# Nanobody variants against a TubC docking domain protein

The target is the TubC N-terminal docking domain-containing protein from Gammaproteobacteria.

Target sequence: MTVLDHSSVEALVEAICQKGCLRVRRDIAVLESGADLPETLGLDPSERQALLRELKDIMAVYGESCRLD

Starting nanobody, numbered sequentially along the chain: QLQLVESGGGLVQPGGSLRLSCAASGFPIVFHGTAWVRQPHGKGLEYIATISAIYGRIWYSDSVKGRFTISRDNAKNTLYLQMNSLKPEDTAMYYCARLLDEDGTLELDYKGQGTQVTVSS

Here is the predicted structure of the unmutated complex.
């Protein structure tokens, strides 16, 4: 299916985001480096890219609130 | 500094309604799972409703399903609980909580000081 399974990606986004804003930033950096997270093992390349883009989009909207450290 | 401040509790008759509010500060409420939990006097905490990070997936305990509604206003950074058809068994201290799930176990990360709800005729 060329349309990503949003329930699968959404569950991963939720699992990553609940770790907190600082960990989301770290996890984005890990994914950008080409490495995997425990949550991304077994994702195909399109699912992985969709996850990374969604996490970046979320941080673009809400990332200002992550200045809590 | 992280804060969760509950309000809206009070005394209400059976069958009545109340709306609880939880003002969050120090973190964006949308990034975390959040919950309403309650504690009847002298008893343990009971999770009654949760809403997930980002996409807002909702769970209710069987004890409140169909009567209570959890909601979230991301612009106001506030969590709500609409309580309808209240029963004496709903009498408890109600807390807003931030949730953490790092290993498949649901934990309370932060809990407010609570707001008392008393349902009595």
């Amino acid at each position: 299916m060329t349309v990503l399974d949003h329930s699968s990606v959404e569950a991963l986004v939720e699992a990553i985001c609940q770790k907190g804003c600082l960990r989301v930033r770290r996890d984005i950096a890990v994914l950008e480096s080409g490495a995997d997270l425990p949550e991304t093992l077994g994702l195909d390349p399109s699912e992985r890219q969709a996850l990374l883009r969604e996490l970046k989009d979320i941080m673009a909207v809400y990332g200002e609130s992550c200045r809590l450290d | 500094q992280l804060q969760l401040v509950e309000s809206g509790g009070g005394l209400v008759q059976p069958g009545g309604s109340l709306r609880l509010s939880c003002a969050a500060s120090g973190f964006p409420i949308v990034f975390h799972g959040t919950a309403w939990v309650r504690q009847p006097h002298g008893k343990g905490l009971e999770y009654i409703a949760t809403i997930s990070a980002i996409y807002g997936r909702i769970w209710y305990s069987d004890s409140v399903k169909g009567r209570f509604t959890i909601s979230r206003d991301n612009a106001k950074n506030t969590l709500y609980l609409q309580m309808n058809s209240l029963k004496p068994e709903d009498t408890a201290m109600y807390y807003c909580a931030r949730l953490l799930d790092e290993d498949g176990t649901l934990e309370l990360d932060y809990k407010g000081q609570g707001t008392q709800v008393t349902v009595s005729s």

Every structure and outcome here is a prediction from a structural model, plausible but never measured.

## 1. Binder position 57

Judge the p.Arg57Trp variant: does predicted binding to the target drop? No, it climbs.

In the starting design, Arg57 forms salt bridges with Glu10 and Glu14 on a target helix. Tryptophan gives up the charge pairing and lays its broad ring against the same glutamates, which suggests that packing can stand in for salt bridges here. Elsewhere, binder Pro28 gains contact with target Asp69, while binder Phe31 loses target Ile58. This variant becomes the template, the design on which further mutations are made.

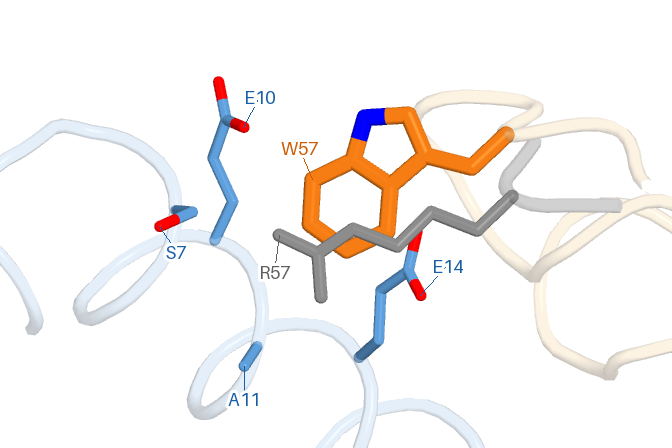
The p.Arg57Trp site, with the old side chain in gray, the new one in orange and target Ser7, Glu10, Ala11 and Glu14 in blue. In every panel, a dashed line is a polar contact in that particular model; some don't hold up in repeat predictions, and the text doesn't count them.

## 2. Binder position 54

True or false: p.Ile54Leu strengthens predicted binding to the target. False; modelled binding gets far weaker.

Ile54 rests against target Cys17 and Ile58, whereas the leucine variant cannot be placed reliably on the target. The two side chains are equally large and both hydrophobic, so the likely difference is shape: isoleucine branches closer to the backbone. The template keeps Ile54.

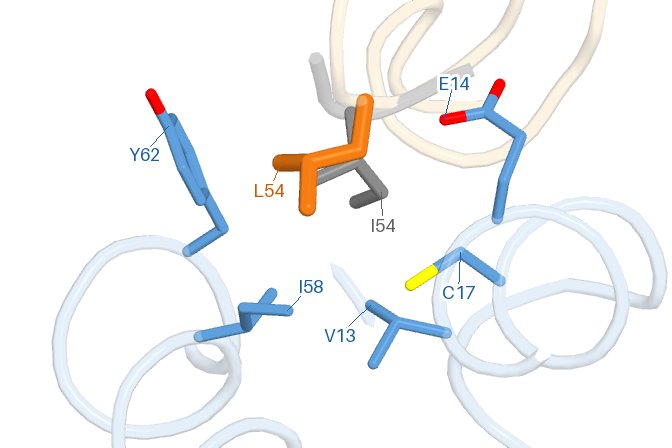
The p.Ile54Leu site, with target Val13, Glu14, Cys17, Ile58 and Tyr62.

## 3. Binder position 57

Is it true that p.Trp57Val would leave predicted binding unaffected? No, binding would be expected to drop.

Trp57 covers target Glu10 and Glu14. With valine, the model finds no dependable binding arrangement, perhaps because such a short side chain cannot reach the glutamates as tryptophan and arginine do. Trp57 stays.

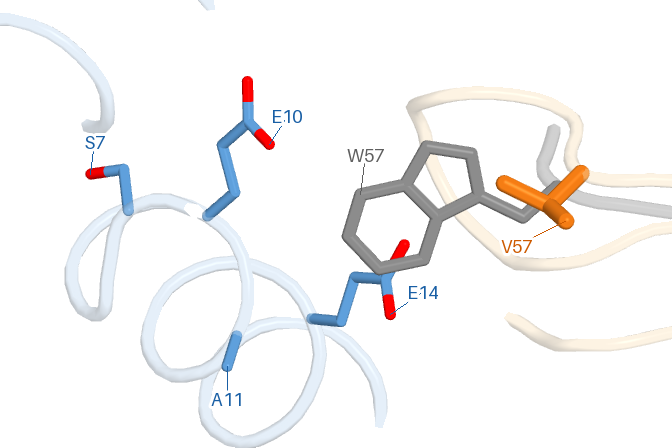
The p.Trp57Val site, with target Ser7, Glu10, Ala11 and Glu14.

## 4. Binder position 31

Does the p.Phe31Val variant lose predicted affinity for the target? Yes, a great deal of it.

In the template, Phe31 nestles among target Cys17, Cys21, Val24, Met59 and Tyr62, and its backbone hydrogen-bonds to that of target Gln18. The valine variant has no trustworthy placement. Valine is hydrophobic too, but probably too small to span this largely nonpolar patch. Phe31 is retained.

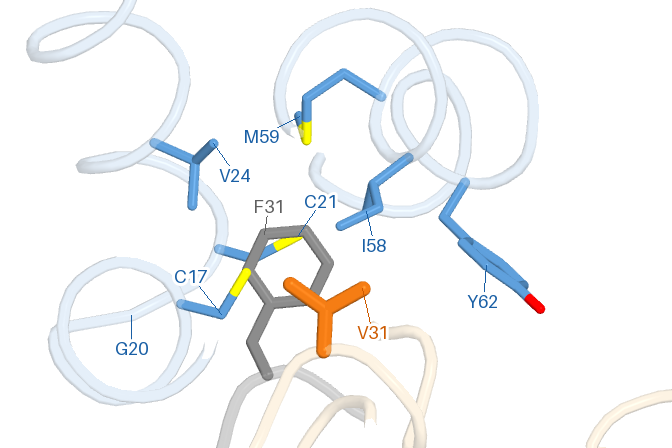
The p.Phe31Val site, with target residues including Cys17, Cys21, Val24, Met59 and Tyr62.

## 5. Binder position 106

Judge the p.Leu106Tyr variant: does modelled binding drop? No, it rises.

Leu106 makes no lasting contact with the target, but the longer tyrosine reaches target Leu4. Binder Tyr47 and Trp59 also pick up target Met1 and Thr2, respectively, so the gain may come from engaging the target's N-terminal end. Meanwhile, binder Phe31 trades target Val24 for Ile58, and binder His32 loses a hydrogen bond to the backbone of target Gln18. Tyr106 joins the template.

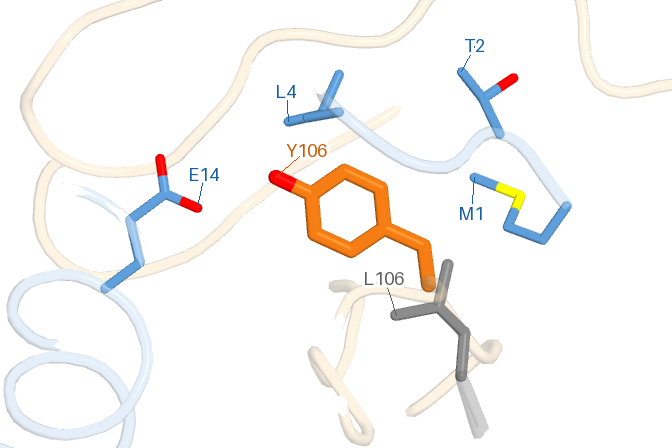
The p.Leu106Tyr site, with target Met1, Thr2, Leu4 and Glu14.

## 6. Binder position 101

True or false: p.Asp101Leu strengthens computed binding. True, predicted binding improves.

Asp101 holds a negative charge close to target Glu14, which is also negative. Leucine packs against that glutamate instead, and the hydrogen bond from the binder backbone to target Gln18 survives. Exchanging repulsion for packing is the likely benefit. Leu101 is carried forward.

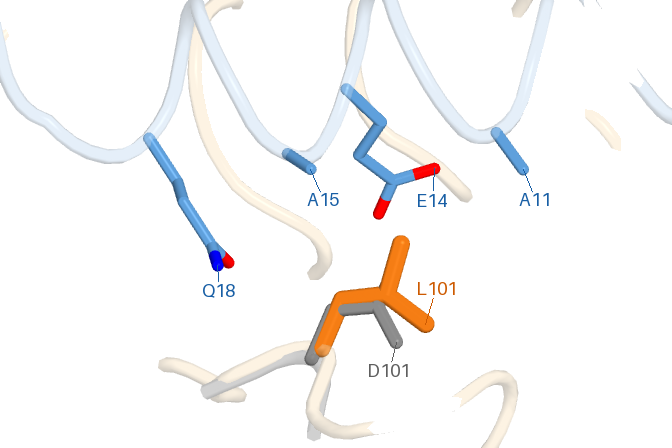
The p.Asp101Leu site, with target Ala11, Glu14, Ala15 and Gln18.

## 7. Binder positions 52, 55 and 100

Is it true that p.Ser52Gly, p.Tyr55Trp and p.Leu100Ile together would leave predicted binding unaffected? No, it would fall.

Ser52 grazes target Glu14, and glycine loses even that. Trp55 keeps tyrosine's packing against target Glu10, Val13 and Glu54, but lacks its hydrogen bond to Glu54. Ile100 meets target Gln18 more fully than leucine does. Elsewhere, binder Phe31 parts from target Tyr62, and binder Asn77 from target Leu68. The losses seem to outweigh the gain, though no single mutation can be blamed. None is kept.

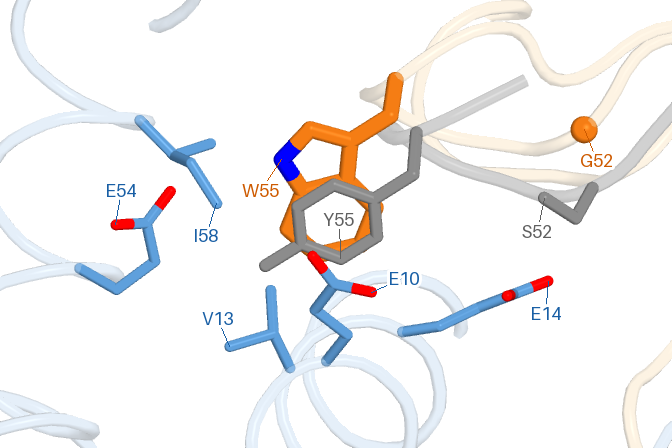
The p.Tyr55Trp and p.Ser52Gly sites, with target Glu10, Val13, Glu14, Glu54 and Ile58.

## 8. Binder positions 31, 57 and 99

Does the variant combining p.Phe31Ser, p.Trp57Phe and p.Leu99Thr lose modelled affinity? Yes, the predicted loss is large.

In the template, Phe31 sits against target Cys17, Cys21, Ile58, Met59 and Tyr62. Trp57 touches target His6 and Glu10, hydrogen-bonding to the latter, and Leu99 only brushes target Gln18. How the variant would dock is uncertain. Removing the ring at position 31 is a plausible cause, given p.Phe31Val, but Phe57 also lacks tryptophan's hydrogen-bond donor, and the three effects cannot be separated. The template is unchanged.

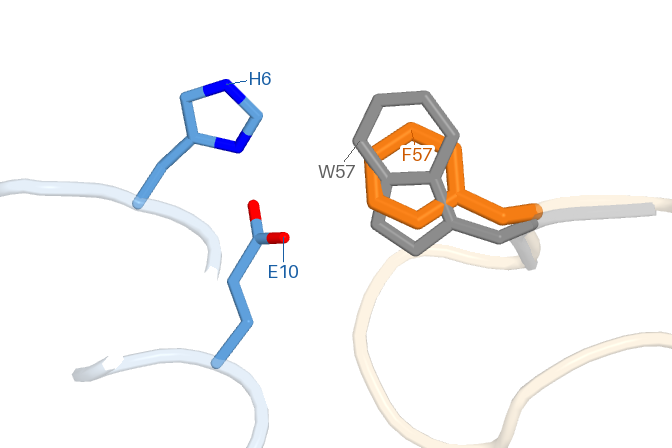
The p.Trp57Phe site, with target His6 and Glu10 and the variant overlaid on the template's pose.

## 9. Binder position 55

Judge the p.Tyr55Ile variant: does predicted binding drop? Yes, it drops steeply.

Tyr55 lies along target Glu10, Val13 and Glu54 and hydrogen-bonds to Glu54. Isoleucine retains only the contact with Glu10, and binder Trp57 loses both its packing and its hydrogen bond with that residue. A shorter side chain with no polar tip apparently cannot bridge this part of the target. Tyr55 stays.

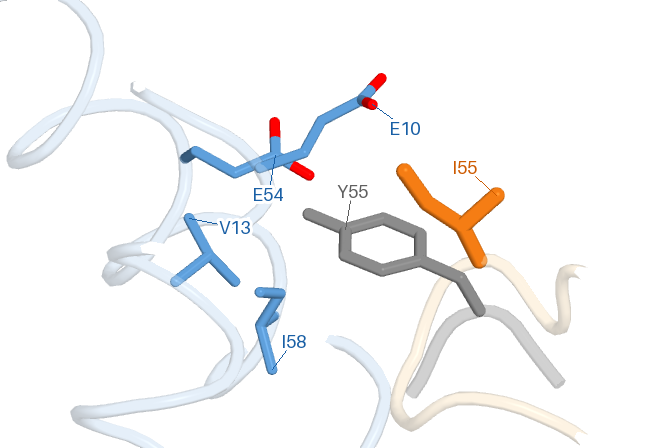
The p.Tyr55Ile site, with target Glu10, Val13, Glu54 and Ile58.

## 10. Binder position 32

True or false: p.His32Asp strengthens modelled binding. False; binding is predicted to be much weaker.

His32 leans on target Gln18, and with aspartate no convincing complex emerges. The mutation removes a ring and adds negative charge to a binder facing several target glutamates, and either change could be responsible. The template keeps His32.

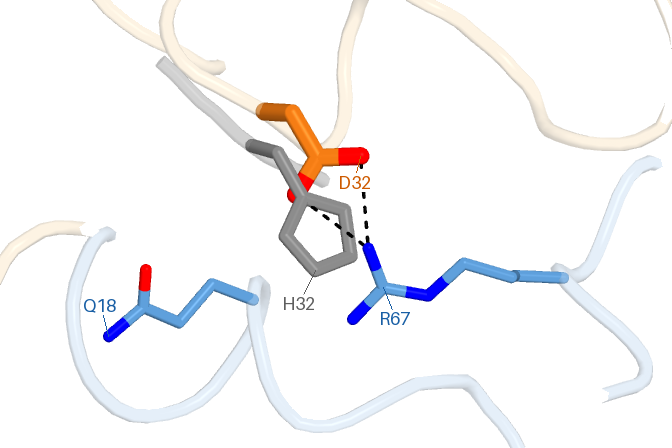
The p.His32Asp site, with target Gln18 and Arg67.

## 11. Binder position 103

Is it true that p.Asp103Gly would leave predicted binding unaffected? Yes, essentially unaffected.

Neither aspartate nor glycine touches the target consistently here. Binder Trp57 loses its packing against target Glu10, at no evident cost. The contrast with Asp101 suggests that the value of removing an acidic residue depends on where it sits. The mutation is not adopted.

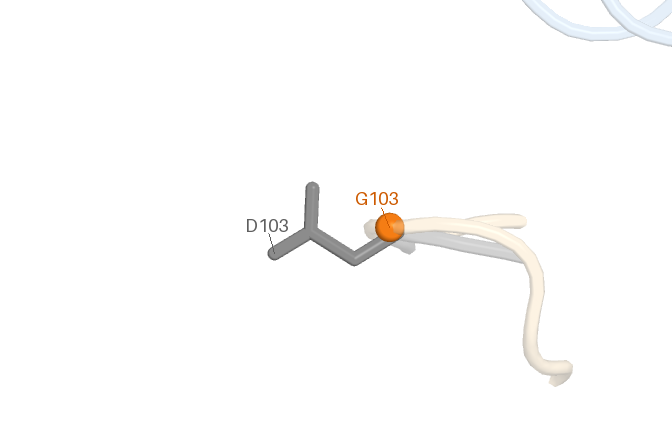
The p.Asp103Gly site, with no target residue near enough to be drawn.

## 12. Binder position 32

Does the p.His32Glu variant lose computed affinity for the target? Yes, and by a wide margin.

Where the template has His32 against target Gln18, this variant yields no reliable arrangement to inspect. Glutamate reaches farther than aspartate yet also fares badly, which points to the negative charge or the missing ring more than to length. His32 remains.

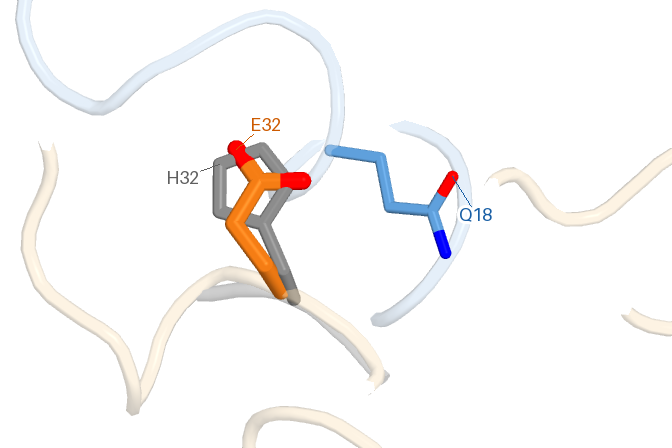
The p.His32Glu site, with target Gln18.

## 13. Binder position 55

Judge the p.Tyr55His variant: is binding expected to drop? Yes, predicted binding drops.

Histidine preserves tyrosine's contacts with target Glu10 and Val13 and still hydrogen-bonds to target Glu54, but no longer packs against it. The penalty is milder than with isoleucine, suggesting that a smaller polar ring does part of tyrosine's job. Tyr55 is kept.

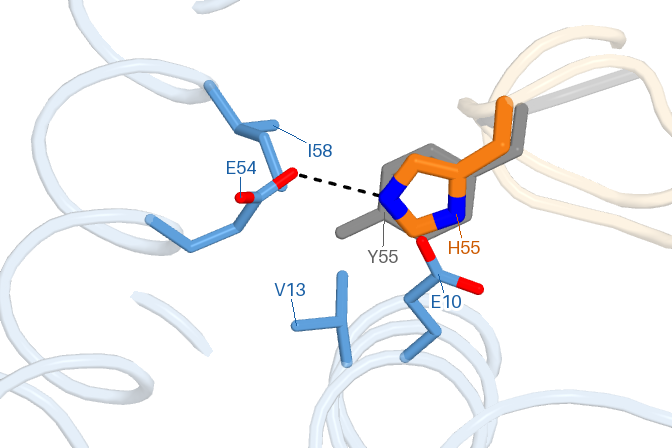
The p.Tyr55His site, with target Glu10, Val13, Glu54 and Ile58.

## 14. Binder positions 30, 99 and 101

True or false: combining p.Val30Ala, p.Leu99Glu and p.Leu101Asn strengthens predicted binding. False; it weakens sharply.

Ala30 loses valine's contact with target Tyr62. Glu99, like leucine, only skims target Gln18. Asn101 gives up leucine's packing against target Glu14, instead touching target Gln18 and Lys19 and hydrogen-bonding to the target backbone at Ala15 and Gln18.

The whole binder shifts. Its Ser52 and Ala53 gain hydrogen bonds to target Glu14, and Ala53 moves its packing from Glu14 to Gln18. Binder His32 leaves Gln18, and binder Trp57 loses its hydrogen bond to target Glu10. The new hydrogen bonds seem not to repay the losses, although each mutation's share is unknown. The template stands.

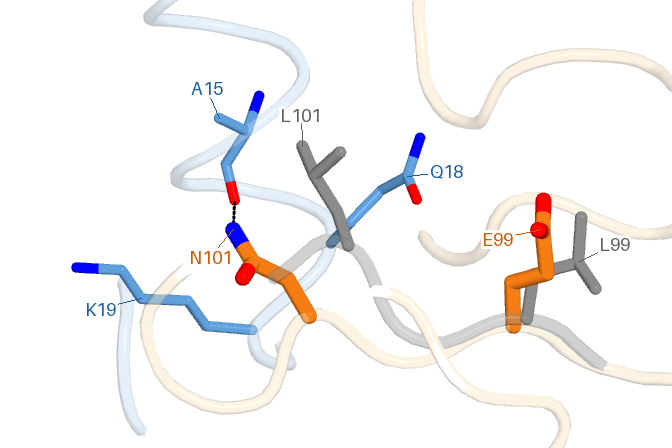
The p.Leu101Asn and p.Leu99Glu sites, with target Ala15, Gln18 and Lys19 and the template overlaid on the variant's pose.

## 15. Binder position 30

Is it true that p.Val30Leu would leave modelled binding unaffected? No, it would decline.

Both valine and leucine rest on target Tyr62, so the contacts do not explain the difference. The more compact valine may simply fit better, and it stays in the template.

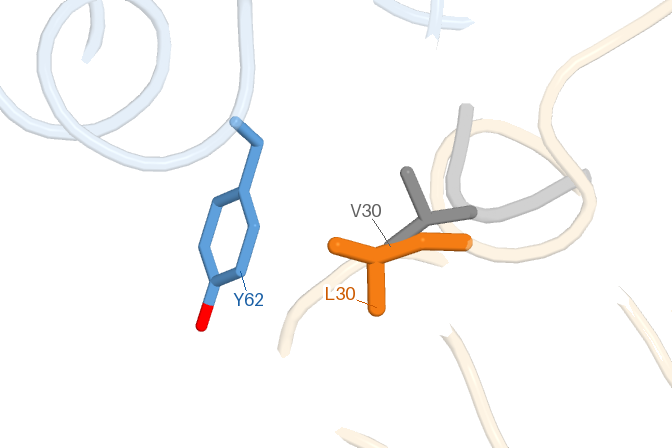
The p.Val30Leu site, with target Tyr62.

## 16. Binder positions 34, 57 and 102

Does the variant combining p.Thr34Met, p.Trp57Arg and p.Glu102Val lose predicted affinity? No, it is expected to gain affinity.

Arg57 forms a salt bridge with target Glu10, replacing tryptophan's hydrogen bond to Glu10 and its packing against Glu10 and His6. Positions 34 and 102 have no persistent target contact before or after. Binder Leu100 now presses on target Gln18, while binder Tyr106 stops packing against target Glu14.

Adding arginine and removing glutamate both shift the binder's charge in the positive direction, which may suit this acidic surface. No one mutation can take the credit, especially as tryptophan outperforms arginine when swapped alone in variant 1. All three are carried forward.

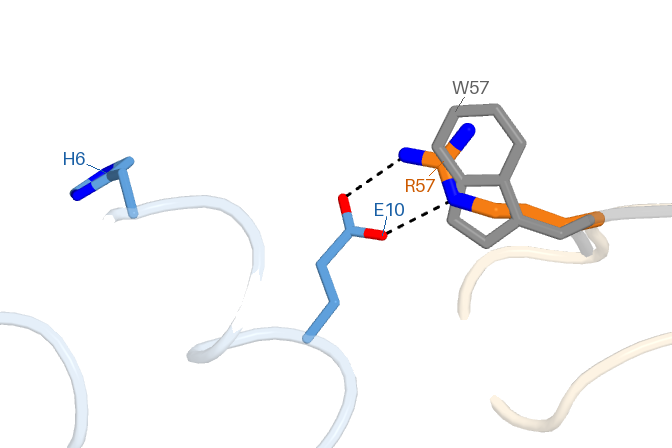
The p.Trp57Arg site, with target His6 and Glu10.

## What this target wants from a binder

Variant 16 is the best design overall, with far better predicted binding than the start and a confidently modelled interface. It differs from the start by p.Thr34Met, p.Asp101Leu, p.Glu102Val and p.Leu106Tyr, with position 57 back at arginine.

Final sequence: QLQLVESGGGLVQPGGSLRLSCAASGFPIVFHGMAWVRQPHGKGLEYIATISAIYGRIWYSDSVKGRFTISRDNAKNTLYLQMNSLKPEDTAMYYCARLLLVDGTYELDYKGQGTQVTVSS

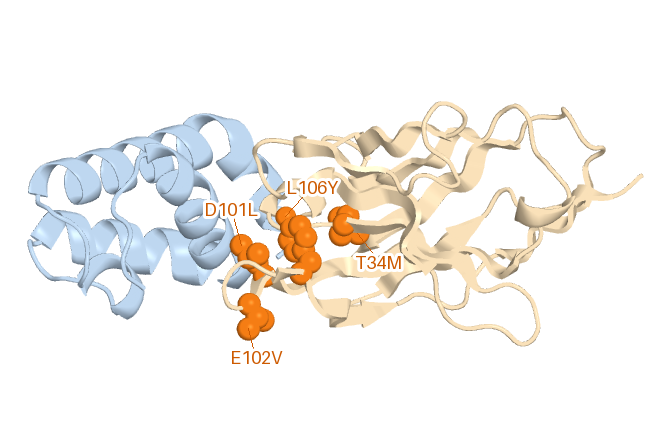
The final complex, with the target in pale blue, the binder in pale orange and side chains that differ from the start as orange spheres.

The predictions favor a closely fitted hydrophobic center. On the binder, that means a large aromatic Phe31 against target Cys17, Cys21, Ile58, Met59 and Tyr62, supported by the beta-branched Ile54 and Val30. Beside it, they favor binder His32 against target Gln18, and binder Tyr55, which both packs against and hydrogen-bonds to target Glu54.

Along the target's acidic helix, they favor a long side chain at binder position 57, tryptophan or arginine, that reaches target Glu10, and an uncharged Leu101 beside target Glu14. Tyrosine is preferred to leucine at binder position 106, where it hydrogen-bonds to Glu14 in the final complex.

The predictions argue against acidic residues at binder positions 32 and 101 and against small side chains at 31, 55 and 57. Even a conservative change to leucine is disfavored at 30 and 54, where shape appears to matter as well as hydrophobicity.